A nanobody against an ArsR family transcriptional regulator

The target was a transcriptional regulator of the ArsR family, possibly a single domain of the full protein.

Target sequence: MIVVPDKTMKLKYSIIGAGSRILKELDTPQTVSSLWEKVRHSDEVGTFDKYVLILDFLYALGLIEFKEGLLKKVNKNDKEGQMR

Starting nanobody: EVQLVESGGGLVQPGGSLRLSCAASGFTISSAIMAWFRQAPGKEREFVAESGSGGPPYYGASVVGRFTMSRDDSKNTVYLQMNSLRAEDTAVYYCAALKRRRRILFELYWGQGTLVTVSS

The site spanned a helical surface of the target and a neighbouring strand. It offered hydrophobic side chains (Val32, Phe48, Val52, Tyr59, Phe66) among polar ones (Ser33, Asp49, Asp56), and the nanobody met it with all three CDR loops and part of its framework. Residues are numbered sequentially along each chain, not by an antibody scheme.

Nobody measured binding, and every structure and outcome here was computed. Each step mutated the best design so far, called the reference, and was judged against it.

Step 1. I104H replaced a CDR3 isoleucine that lay against target Asp56. Predicted affinity went sharply down, and the reference stayed. The variant could not be placed on the target with confidence. A more polar ring may have been a poor substitute for the branched hydrocarbon, even beside an acid.

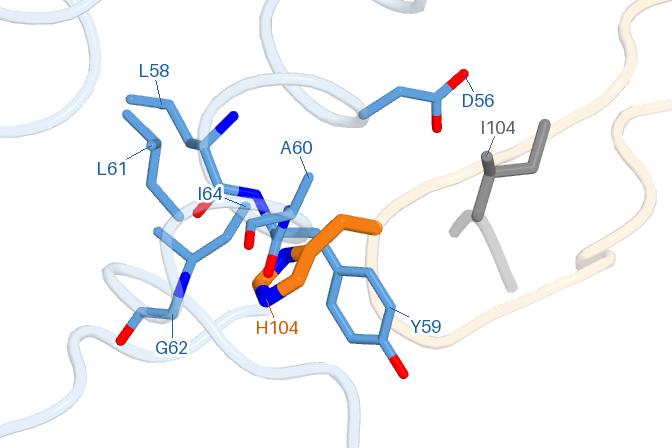
I104H near target Asp56 and Tyr59, with the old side chain in gray, the new one in orange and target residues in blue. These views use one predicted model apiece and draw its polar contacts as dashes; the text follows the consensus of the predictions, so the two can differ.

Step 2. I33P in CDR1 and R100W in CDR3 changed two residues that both touched target Phe66. The reference was predicted to remain the better binder. Trp100 kept that contact, but Pro33 only grazed the ring, and binder Leu105 lost its backbone hydrogen bond to target Asp56. These losses may have outweighed new contacts elsewhere, though neither mutation was tested alone.

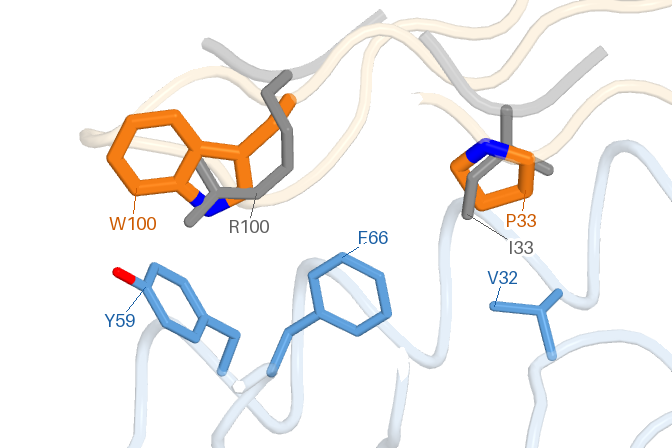
I33P and R100W with target Val32, Tyr59 and Phe66.

Step 3. Y58F removed the hydroxyl from a CDR2 tyrosine resting on target Ser33 and Ser34. Alongside it, L105P replaced a CDR3 leucine that touched target Asp56, Tyr59 and Phe66 and made the backbone bond to Asp56. For predicted binding, the pair was detrimental and was dropped. No reliable pose emerged. Proline has no backbone NH to donate, which made it a suspect, but this step could not separate the two changes.

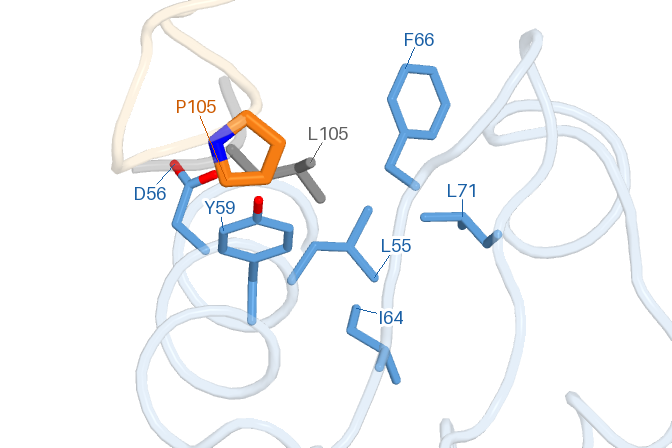
L105P among target Asp56, Tyr59 and Phe66.

Step 4. E50W replaced a CDR2 glutamate that hydrogen-bonded to both the side chain and backbone of target Ser33. With tryptophan there, predicted affinity fell steeply, and the mutation was discarded. The binding pose became uncertain. A bulky indole probably could neither fit the space nor reproduce the carboxylate's bonds.

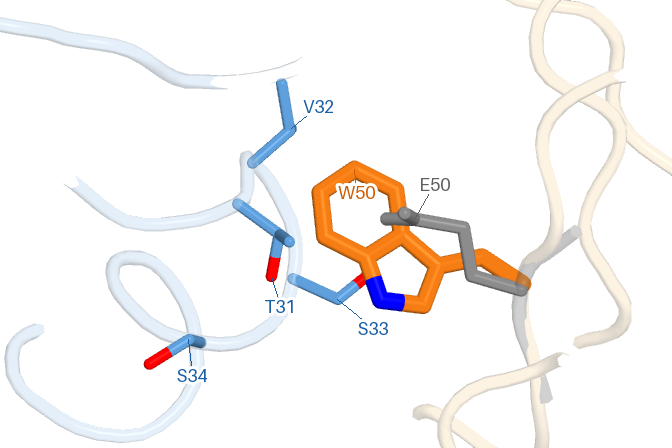
E50W beside target Thr31, Val32, Ser33 and Ser34.

Step 5. R101G removed a CDR3 arginine with no stable target contact. Predicted affinity went up, and the variant became the reference. Gly101 made no lasting contact either, so the interface did not explain the gain. Glycine may have let the loop turn more easily.

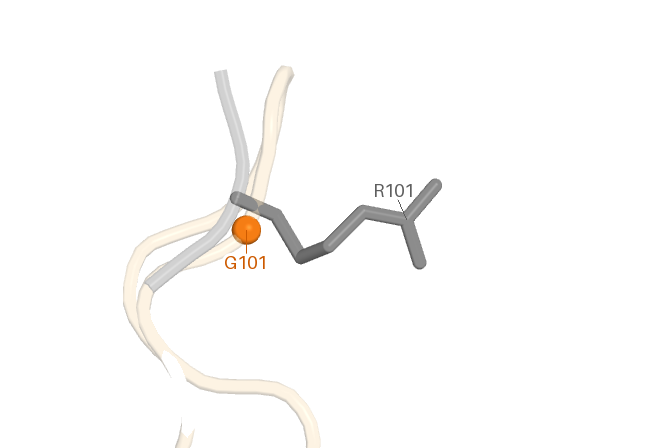
R101G, with no target residue near enough to draw.

Step 6. R103G made the same swap at another CDR3 arginine that stood clear of the target. The variant was predicted to bind about as well as the reference and was not kept. Gly103 also stayed clear, and removing a loop arginine was evidently no general recipe for improvement.

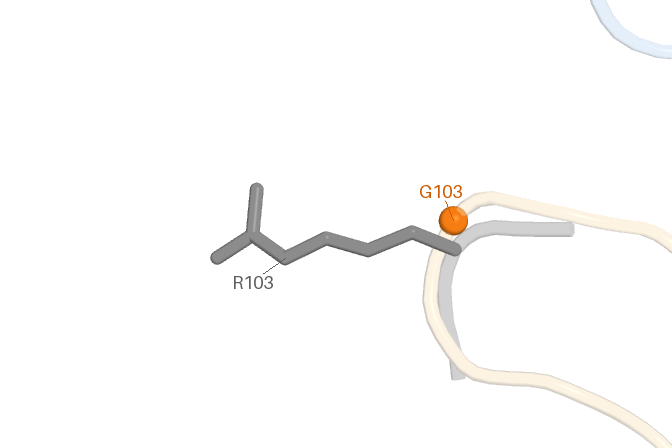
R103G, with no target residue within drawing range.

Step 7. G55R put a long side chain on a CDR2 glycine that lacked any steady contact. As far as modelled binding went, it was beneficial, and it joined R101G in the reference. Arg55 lay against target Leu70, while binder Ser53 left target Thr31 and binder Phe106 left target Leu55. The arginine's hydrocarbon stem probably supplied useful packing on the target's loop and strand edge.

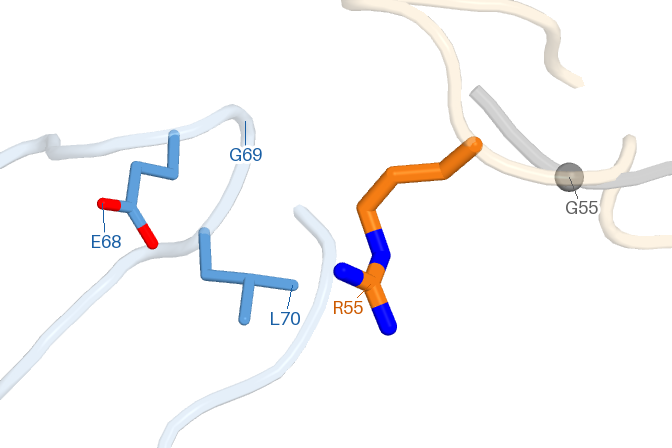
G55R with target Glu68, Gly69 and Leu70.

Step 8. L108A shortened a CDR3 leucine nestled against target Phe48, Asp49 and Val52. With alanine in its place, predicted affinity dropped heavily, so the leucine stayed. The nanobody adopted a different pose, with Ala108 against target Ala60 and Leu61. A methyl group was probably too small to anchor the original hydrophobic patch.

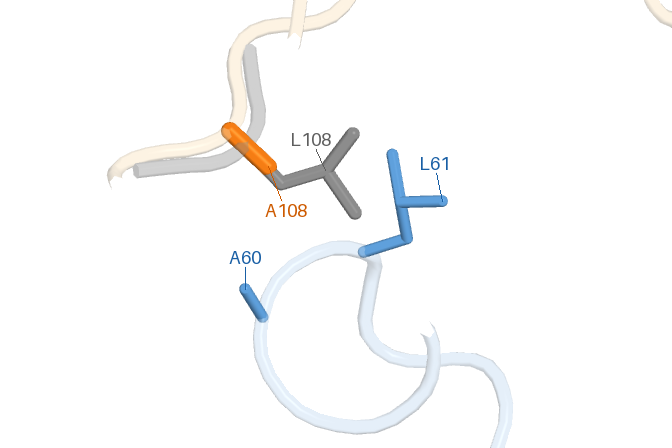
L108A with target Ala60 and Leu61.

Step 9. L105P came alone this time, replacing the leucine that touched target Tyr59 and Phe66 and bonded through its backbone to Asp56. Predicted affinity was sharply down, and the reference stood. Again there was no trustworthy pose. Proline alone was enough to do harm, probably by removing the hydrogen-bond donor, reducing the packing and constraining the loop.

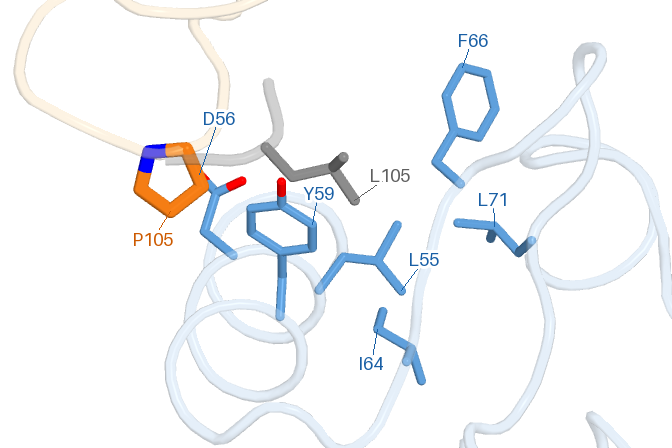
L105P with target Leu55, Asp56, Tyr59 and Phe66.

Step 10. F106Y added a hydroxyl to a CDR3 phenylalanine that sat against target Val32 and Phe66 and made its own backbone bond to Asp56. The reference was predicted to be by far the better binder. The variant found no convincing pose, which suggested that this hydrophobic pocket had neither room nor a partner for a hydroxyl.

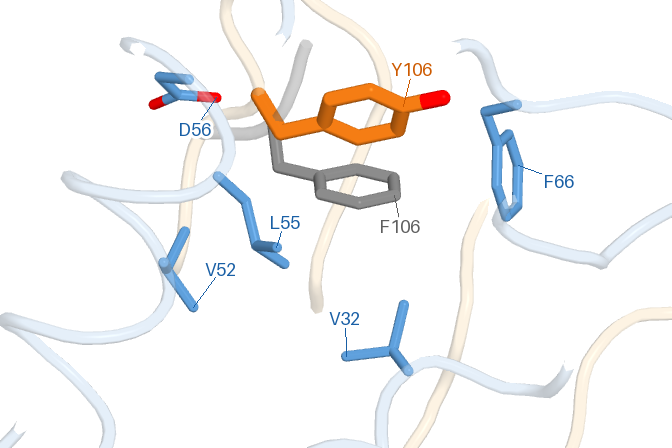
F106Y among target Val32, Val52, Leu55, Asp56 and Phe66.

Step 11. G52Y in CDR2 and R102P in CDR3 changed two residues without steady target contacts. For predicted binding, the pair was beneficial, and both entered the reference. Binder Tyr52 spread over target Phe66, Glu68 and Gly69, while Pro102 stayed off the surface. Binder Arg55 also reached target Gly69, and binder Phe106 regained target Leu55. The new aromatic packing was a plausible cause, but loop stiffening by proline could not be excluded.

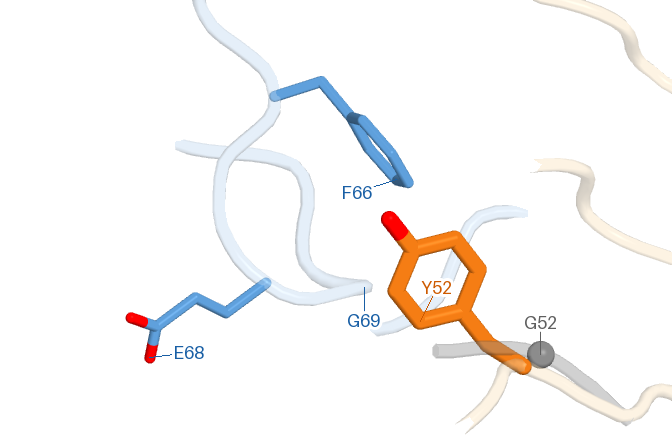
G52Y with target Phe66, Glu68 and Gly69.

Step 12. L105Y enlarged the leucine held against target Asp56, Tyr59 and Phe66. With tyrosine there, predicted affinity fell a long way, and the mutation was dropped. Tyr105 only brushed Asp56 and Tyr59, its backbone bond was gone, and binder Phe106 lost target Val32. The ring was probably too large to let the loop settle.

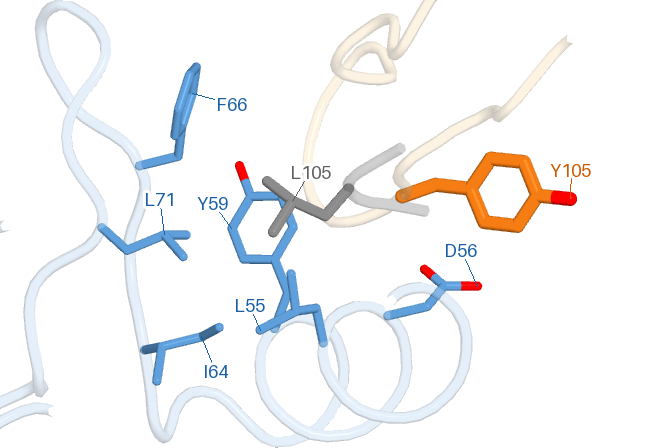
L105Y with target Asp56, Tyr59, Ile64 and Phe66.

Step 13. Y52E replaced the tyrosine covering target Phe66, Glu68 and Gly69, and L108Y replaced the leucine on target Phe48, Asp49 and Val52. Predicted affinity went far down, leaving the reference unchanged. No dependable pose was found. Glutamate near target Glu68 may have been repelled, or tyrosine may have crowded the leucine's patch.

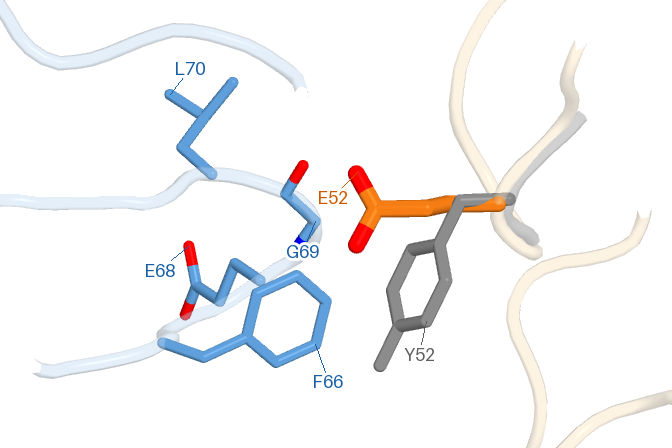
Y52E with target Phe66, Glu68, Gly69 and Leu70.

Step 14. R100P replaced an arginine that by now only skimmed target Tyr59 and Phe66. The variant was predicted to roughly match the reference and was not adopted. Pro100 had no steady contact, suggesting that the arginine's light touch had contributed little.

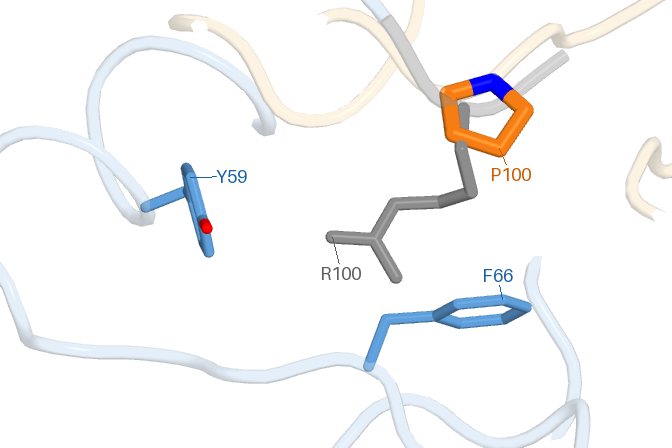
R100P with target Tyr59 and Phe66.

Step 15. Y58L exchanged the ring on target Ser33 and Ser34 for a branched side chain. In terms of modelled binding, it was detrimental, and the tyrosine stayed. Leu58 touched target Thr31 instead, and binder Tyr52 lost target Glu68. Leucine apparently could not cover the serines as the flat ring had.

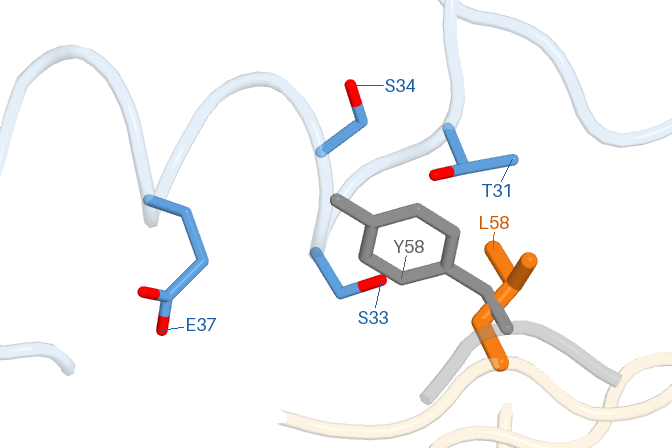
Y58L with target Thr31, Ser33, Ser34 and Glu37.

Step 16. Y52V and R55K changed the CDR2 tyrosine on target Phe66, Glu68 and Gly69 and the arginine on target Gly69 and Leu70. With both in the binder, predicted affinity fell sharply, and they were discarded. Binder Val52 scarcely reached target Gly69, and binder Lys55 scarcely reached target Glu68. The positive charge survived, so lost packing was the likelier cause, though each mutation's share was unknown.

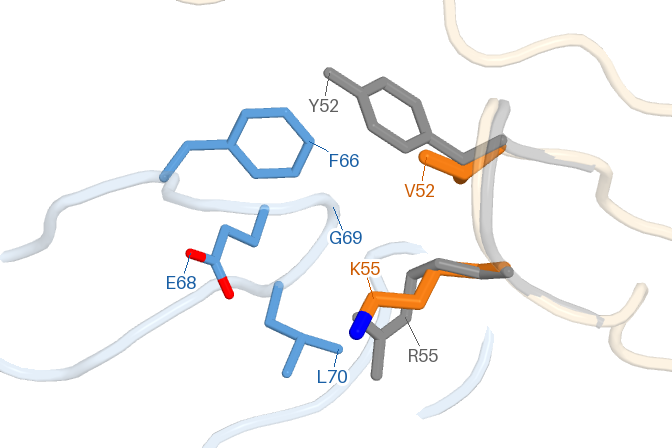
Y52V and R55K with target Phe66, Glu68, Gly69 and Leu70.

Step 17. L98Y replaced a CDR3 leucine touching target Val32 and Phe48. Predicted affinity went down, so the reference held. Tyr98 touched the same residues, and the contacts therefore did not explain the loss. Its larger, more polar side chain may have fitted less comfortably.

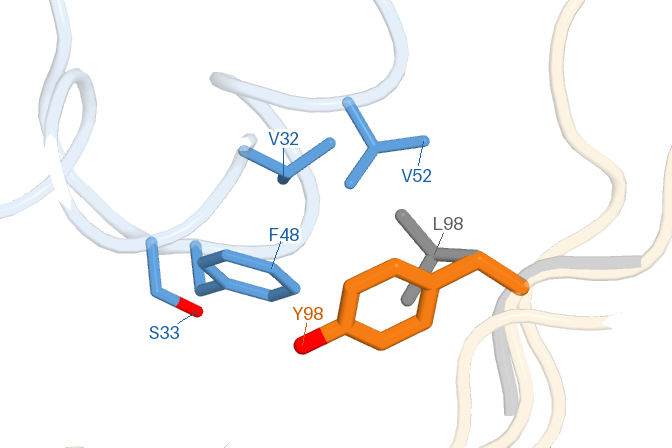
L98Y with target Val32, Ser33, Phe48 and Val52.

Step 18. L105I altered the leucine on target Asp56, Tyr59 and Phe66, while L108S replaced the one on target Phe48, Asp49 and Val52. The reference was predicted to stay the better binder. Ile105 kept the packing and backbone bond and added target Leu55, whereas Ser108 merely grazed target Asp49. Binder Leu98 and Phe106 picked up target Val52 and Leu71, respectively. In light of L108A, serine was the likelier culprit, although isoleucine was never tested alone.

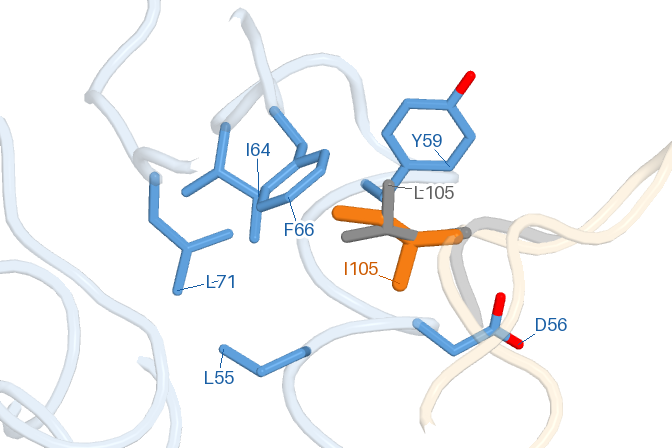
L105I with target Leu55, Asp56, Tyr59 and Phe66.

Step 19. R100F replaced the arginine skimming target Tyr59 and Phe66, and P102R restored arginine at a position with no steady contact. As far as predicted binding went, the pair was neutral and was not kept. Phe100 settled on target Phe66, Arg102 stayed clear, and binder Leu105 lost its packing against target Asp56. Either the changes offset each other or neither mattered much.

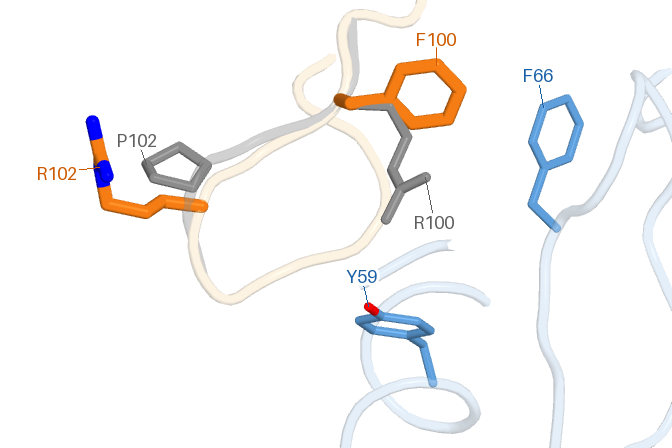
R100F and P102R with target Tyr59 and Phe66.

The best design was the reference from step 11, carrying G52Y, G55R, R101G and R102P. It had a confidently modelled interface and was predicted to bind far better than the starting nanobody.

Final sequence: EVQLVESGGGLVQPGGSLRLSCAASGFTISSAIMAWFRQAPGKEREFVAESYSGRPPYYGASVVGRFTMSRDDSKNTVYLQMNSLRAEDTAVYYCAALKRGPRILFELYWGQGTLVTVSS

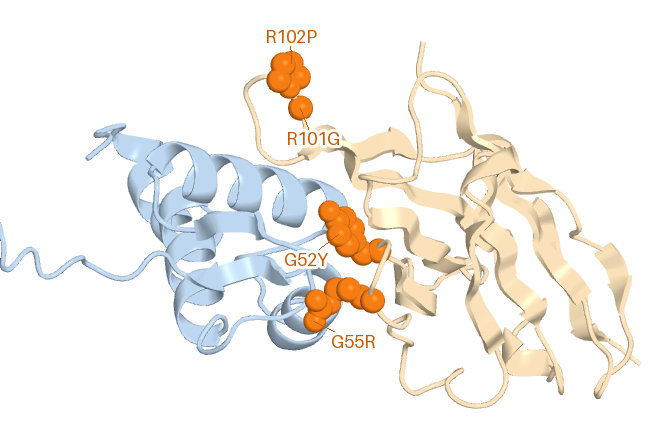
The whole final complex, with the target in pale blue, the binder in pale orange and side chains that differ from the start as orange spheres.

The predictions favored a closely fitted hydrophobic CDR3. Binder Ile104 lay on target Asp56, and Leu105 and Phe106 made backbone bonds to that acid while packing around target Phe66. Binder Leu98 and Leu108 covered target Phe48, joined by framework Phe37 and Trp110, which were never varied. In CDR2, the models favored Glu50 bonding to target Ser33, a tyrosine at 58 over the serines, and Tyr52 with Arg55 covering the target from Phe66 to Leu70. Binder positions 100 to 103 made little contact and were more tolerant, with glycine favored at 101.

The changes the predictions disfavored were histidine at binder position 104, proline at 105, small side chains at 108, tyrosine at 98, 105 or 106, tryptophan at 50 and leucine at 58. Overall, they favored preserving the core's shapes and hydrogen bonds while adding packing at the CDR2 edge.